Interviewer: The target is a UpxY family transcription antiterminator from Pedobacter.

Target sequence: MIDNSYKWYPVYTRSRAEKKAYQELIRKNITAYIPLKKELKQWSDRKKIVEEPLIKSYLFVYISAKEHSEVLMTNGIARFLYFSGQITSMPEKQIENLKLLLATDAELEVFDYQINPGEKVIIKAGPFKDMVAELVSFQNKQRIILRLDNMGFAIQINTSMAFVEPLH

Starting binder: QSLNKIFLQGESLTKKEIIVLYFLKSALEEGIKTREELYKAFKKFIKEMAALGLLNKDGKKEPSEEQYQELLKVFEKYLDDYFKEVNQ

Computed backbone of the complex, before any changes:
Amino acid sequence: MIDNSYKWYPVYTRSRAEKKAYQELIRKNITAYIPLKKELKQWSDRKKIVEEPLIKSYLFVYISAKEHSEVLMTNGIARFLYFSGQITSMPEKQIENLKLLLATDAELEVFDYQINPGEKVIIKAGPFKDMVAELVSFQNKQRIILRLDNMGFAIQINTSMAFVEPLH
Amino acid sequence: QSLNKIFLQGESLTKKEIIVLYFLKSALEEGIKTREELYKAFKKFIKEMAALGLLNKDGKKEPSEEQYQELLKVFEKYLDDYFKEVNQ
Repeated sequence: MIDNSYKWYPVYTRSRAEKKAYQELIRKNITAYIPLKKELKQWSDRKKIVEEPLIKSYLFVYISAKEHSEVLMTNGIARFLYFSGQITSMPEKQIENLKLLLATDAELEVFDYQINPGEKVIIKAGPFKDMVAELVSFQNKQRIILRLDNMGFAIQINTSMAFVEPLH
Repeated sequence: QSLNKIFLQGESLTKKEIIVLYFLKSALEEGIKTREELYKAFKKFIKEMAALGLLNKDGKKEPSEEQYQELLKVFEKYLDDYFKEVNQ
């Protein structure tokens, strides 16, 4: 349910329409965010750096009920994401953390299938201090991940294990 | 305009602006009130990012002087906004 307060909502886009839908939303003065990562692409006999969606077919909008219909009428937007039959918002802190992660040049891995739940942890030091994450075992490695539960994705976070403590 | 609004709703922010604004928002939450403490905390934040490999792909664990100066220029761009919020 989208109420009168402004919140961040994930939206699903048509394939390869993420950047175009983003530009259309911006032209309509709708605040939006598209997570992009740099990828080195082999093009002919040279390499080119391009920015591609980190999470294919998704972007985020900062809206109230007033903008709901205008978002849906935007070319390239398919629908809002539903969780248990309801539109749910993203915590603002998750958007902030995602922005920081993508502003760095770190390698990020996105996992779009289920990883078994791990122990909730909090990062106590370093640039990601106060970020709540999960410590999981995956592919015989312990990893710190940011799980985007409403979207079914997880992103690996590069941090020191010395900075991580169980969240109680 | 608040730093939080610029950070979350700003269009076409550069990567350096995102890094700096994230830091400044965190510094506001910690209650840093003096220029001296803020500059010290910023330098520490950038060094920590470099130590984690978040600034340099070549394996260096320190920011280059050029990198630091570029980030510092962006940091200084937002100082008036920062202290305006501290004083509210």

Designer: All structures, and all verdicts on whether binding rises, falls or holds, are computed rather than measured.

Interviewer: What does E11N+E30K do to the binder?

Designer: The pair is predicted to be helpful and becomes the parent sequence. In a binder loop, E11 leans on target I26, whereas N11 lies against target Y22 and Y33 and hydrogen-bonds to the I34 backbone, a natural role for an amide. In helix 2, K30 trades a salt bridge with target K129 for one with D130, though K129's like charge stays close. This candidate alone cannot apportion the credit.

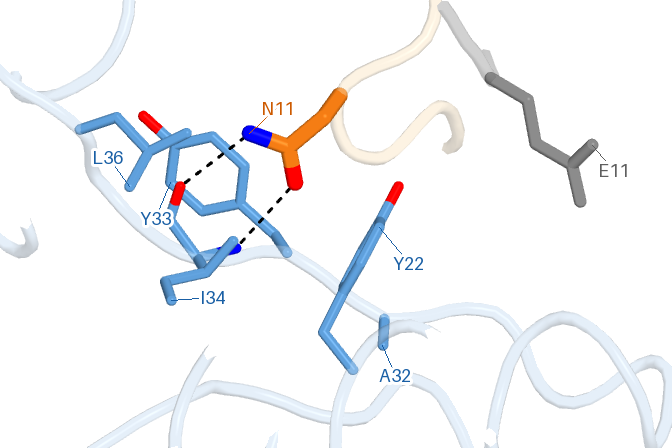
E11N near target Y22, Y33 and I34, with the old side chain gray, the new one orange and target residues blue. These views use one predicted model apiece and draw its polar contacts as dashes; the description keeps to bonds found in a majority of the models.

Interviewer: How about L55F+K57E?

Designer: That is predicted to be very harmful. Both loop positions lose touch with target D105, and binder Y22 loses its hydrogen bond to target N97. Glutamate may be unwelcome near an aspartate, although the phenylalanine could also be responsible.

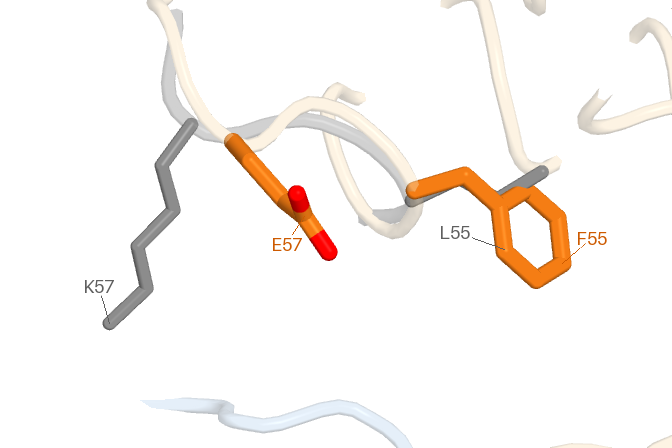
L55F+K57E, with no target residue close enough to draw.

Interviewer: And D81E?

Designer: It is predicted to be helpful and is carried forward. Neither side chain at this helix 4 position steadily contacts the target. Elsewhere, binder L52 and L54 gain contact with target N158, while K30 loses its salt bridge. The effect looks indirect, perhaps because glutamate suits helices better than aspartate.

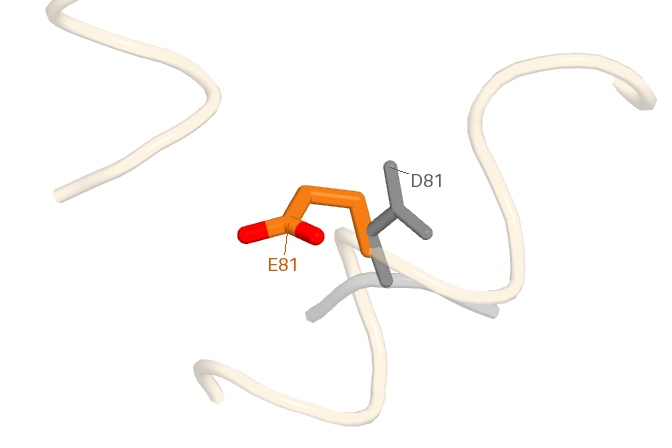
D81E, with no target residue close enough to draw.

Interviewer: What happens with Q9E+K25R?

Designer: The prediction is that it is very harmful. In the loop, E9 gains contact with target T31 and Y62. In helix 2, K25 bridges target E92 and E96, but R25 keeps only E96. Binder L8 also leaves target W8 and Y62, so the new contact may come at its neighbors' expense.

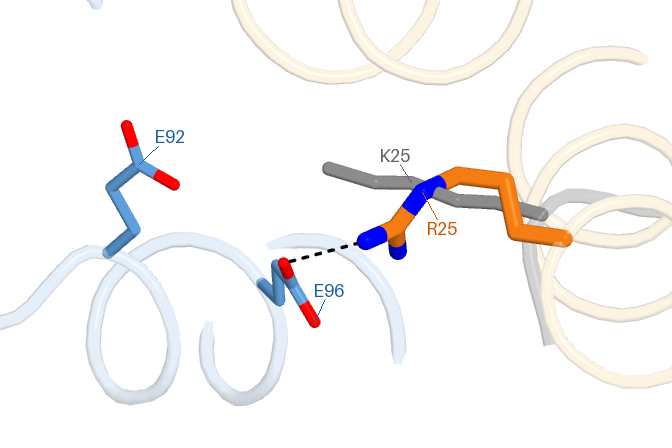
K25R with target E92 and E96.

Interviewer: What of K15Y+K57Y?

Designer: Together they are predicted to be very harmful. Y15 keeps target A103 and adds K38, while Y57 stays against D105 and hydrogen-bonds to K38. Yet the pose shifts, and binder L8 again leaves target W8 and Y62. Accommodating the rings may disturb the wider fit.

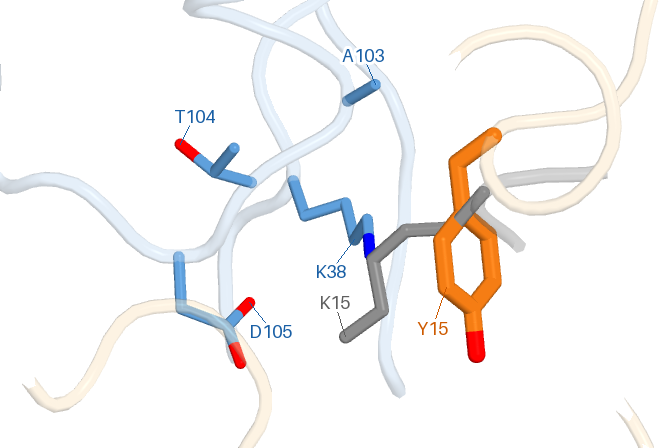
K15Y with target K38, A103, T104 and D105.

Interviewer: How does F7M+I18L fare?

Designer: It is predicted to be harmful. In helix 1, M7 retains target E96 and the backbone hydrogen bond to K99, but loses phenylalanine's packing against K99. L18 meets K99 and A103 just as isoleucine does. A flat ring may cover lysine's hydrocarbon stem better, though neither substitution is isolated.

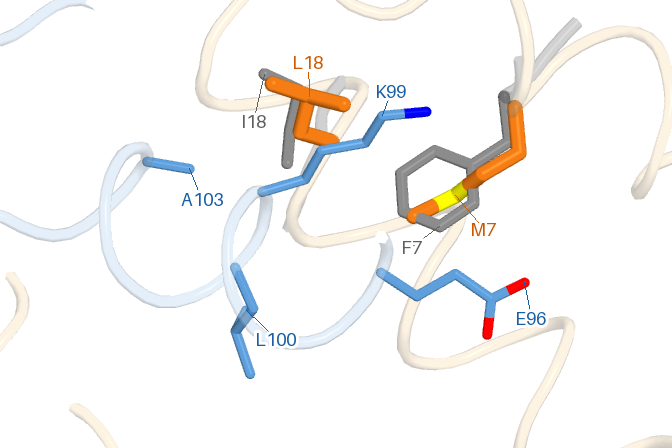
F7M+I18L with target E96, K99, L100 and A103.

Interviewer: What about N11E on its own?

Designer: This reversal is predicted to be very harmful. Glutamate returns to target I26, abandoning Y22, Y33 and the hydrogen bond to the I34 backbone. As the only substitution, it shows that asparagine matters here, probably because its short, neutral side chain fits where a longer acid cannot.

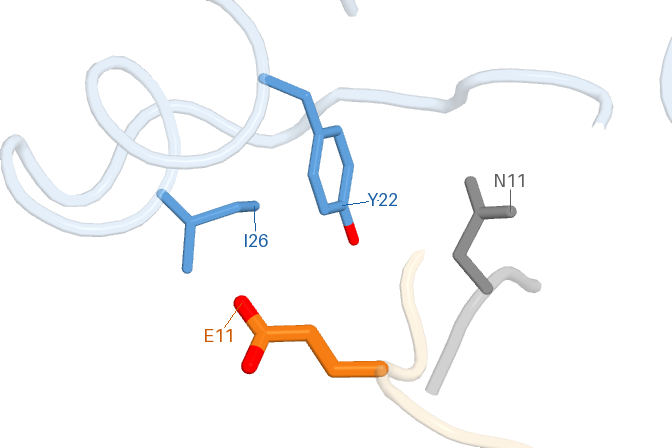
N11E with target Y22 and I26.

Interviewer: And K15L+E48Q?

Designer: The candidate is predicted to be very harmful. L15 adds target K38 to its A103 contact, but in helix 3, Q48 only grazes the G126 that glutamate rests on. Binder L8 and N11 also lose aromatic partners, which the local changes don't readily explain.

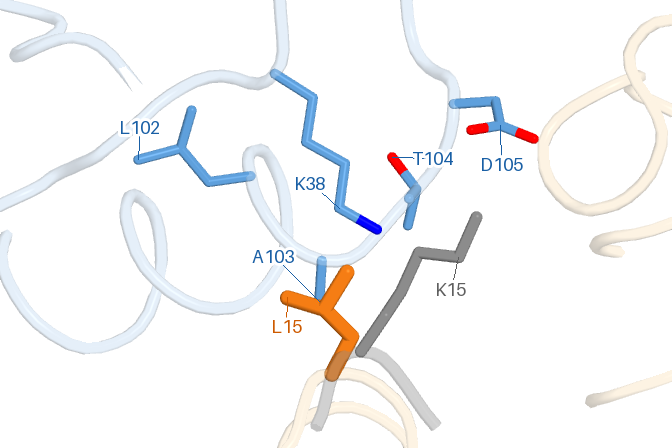
K15L with target K38, A103 and neighboring residues.

Interviewer: What comes of L8R+N56S?

Designer: It is predicted to be helpful, making it the new parent sequence. In helix 1, R8 keeps leucine's contacts with target W8 and Y62, adding a hydrogen bond to Y62 and a salt bridge to E92, which binder K25 gives up. Arginine's long stem and charged tip suit this aromatic and acidic patch. S56, like asparagine, merely brushes target D105, so R8 is the likelier contributor, though that is an inference.

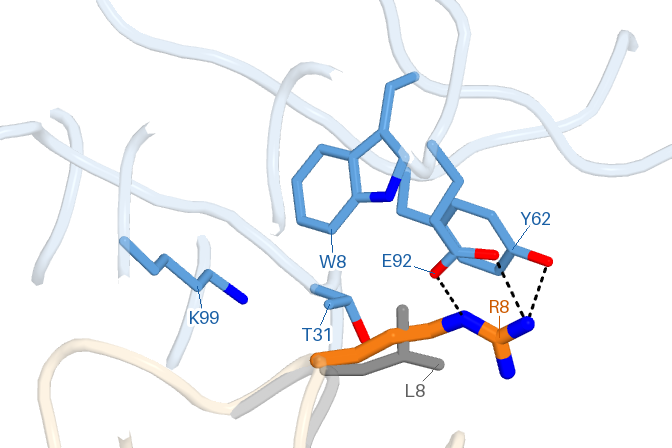
L8R with target W8, Y62 and E92.

Interviewer: How does R8L+N11K compare?

Designer: It is predicted to be very harmful. L8 moves off target W8 and Y62 onto E92, I95 and E96, without arginine's polar bonds. K11 loses the I34 backbone bond and only skims target I26. Long side chains of either charge thus seem ill suited to binder position 11.

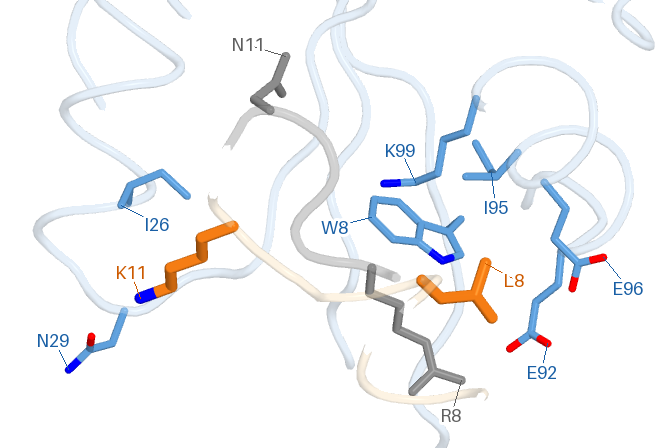
R8L+N11K with target W8, I26, E92, I95 and E96.

Interviewer: What does E29V+L54Y do?

Designer: This one is predicted to be harmless, with no real gain, so the parent sequence stays. V29 loses a marginal touch on target K93. Y54 preserves leucine's contacts with target T104 and F128 and its backbone bond to D105, while reaching L101, A106 and N158. The site apparently tolerates a ring, but the added contacts bring this pair no advantage.

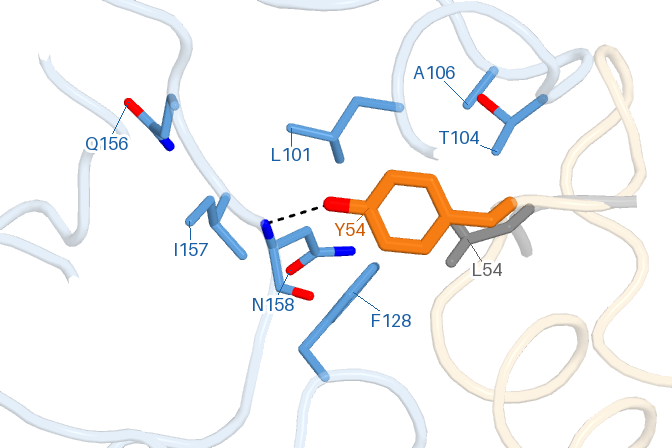
L54Y with target L101, T104, A106, F128 and N158.

Interviewer: And L54K+L55Y?

Designer: Those substitutions are predicted to be harmful. Neither new side chain holds steadily to the target, so the T104 and F128 contacts and the D105 backbone bond disappear. A charge is probably a poor replacement for leucine beside target F128.

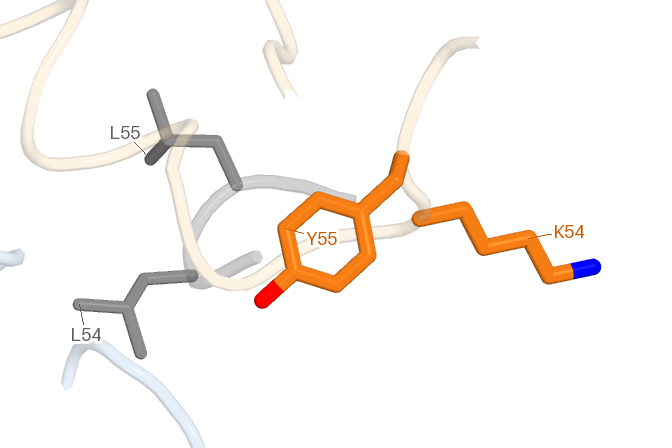
L54K+L55Y, with no target residue close enough to draw.

Interviewer: What about E29K+L54D?

Designer: It is predicted to be very harmful. K29 has no steady partner, and D54 exchanges leucine's contacts for target P127, which binder F45 loses. This fits a preference for a hydrophobic side chain at binder position 54, although K29 may contribute.

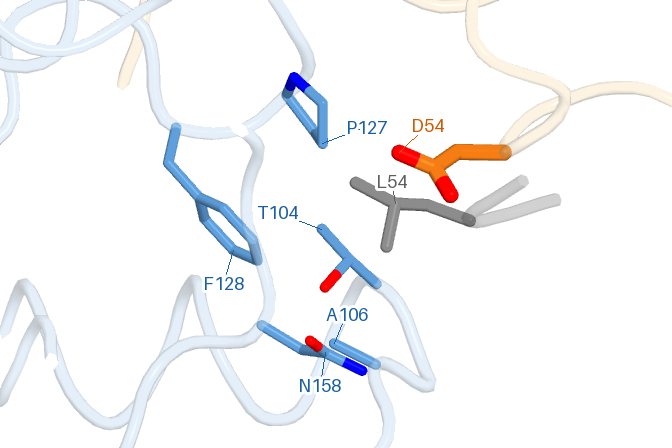
L54D with target T104, P127 and F128.

Interviewer: How does G53Y+S56R turn out?

Designer: Harmful, by prediction. Y53 reaches target P127 where glycine just brushes A106, and R56 finds no steady partner. Between them, binder L54 loses target T104 and the D105 backbone bond. The loop may need glycine's flexibility to position that leucine.

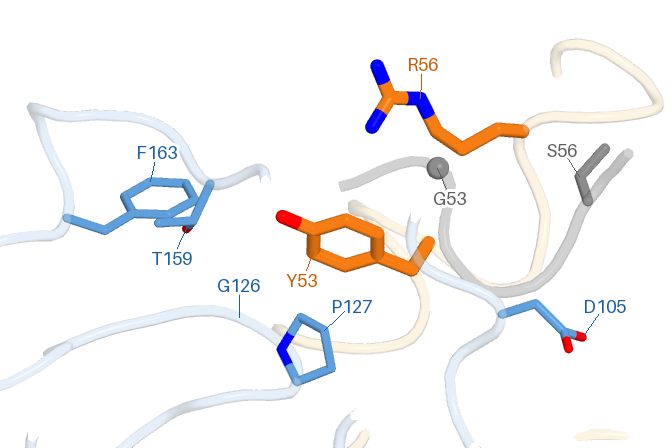
G53Y+S56R with target D105, G126, P127 and T159.

Interviewer: And E48F+L54K?

Designer: That combination is predicted to be very harmful. F48 meets target G126 as glutamate does, but K54 again loses its hold, and binder F45 and L52 come away from target P127 and T159, respectively. Every candidate with a charge at position 54 fares worse, though each carries another substitution.

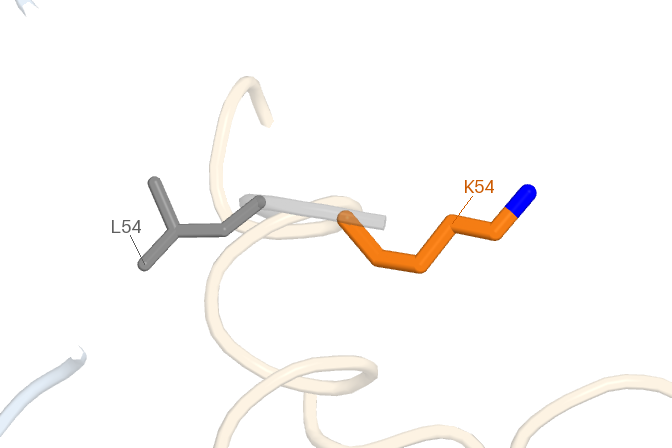
L54K, with no target residue close enough to draw.

Interviewer: What does G10W do?

Designer: It is predicted to be very harmful. Glycine hardly meets target Y33 and K99, whereas tryptophan presses against both and L36. Next door, however, binder N11 loses its packing with target Y33 and I34. The bulky ring probably crowds the asparagine or restricts the loop.

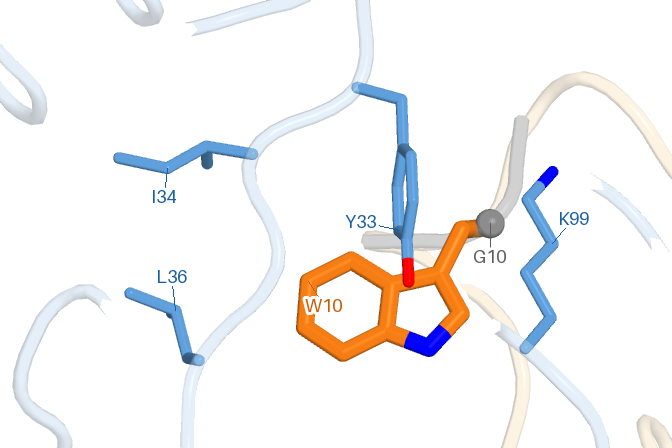
G10W with target Y33, I34, L36 and K99.

Interviewer: Which design is best overall?

Designer: The one carrying L8R+E11N+E30K+N56S+D81E. It is predicted to bind far better than the start, with a confidently modelled interface.

Final binder: QSLNKIFRQGNSLTKKEIIVLYFLKSALEKGIKTREELYKAFKKFIKEMAALGLLSKDGKKEPSEEQYQELLKVFEKYLDEYFKEVNQ

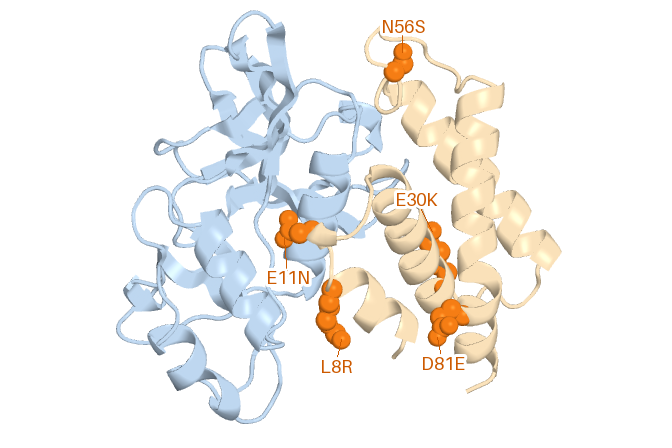
The whole final complex, with the target pale blue, the binder pale orange and side chains that differ from the start as orange spheres.

Interviewer: What does this target want from a binder?

Designer: The predictions favor asparagine at binder position 11, bonding to the target's I34 backbone, and arginine at 8, spanning target W8, Y62 and E92. They favor keeping binder F7, I18, Y22 and K25 along the target helix from E96 to A103, for packing, a hydrogen bond to N97 and a salt bridge to E96. Binder F45, M49 and L52 supply hydrophobic cover for target P127, and position 54 appears to need leucine or tyrosine against F128. Glutamate is preferred to aspartate at 81, away from the interface.

They disfavor long charged side chains at binder position 11, bulk at 10 and, judging from paired substitutions, charge at 54, bulk at 53 and replacing K15 or K57. New contacts tend not to pay when they displace existing ones.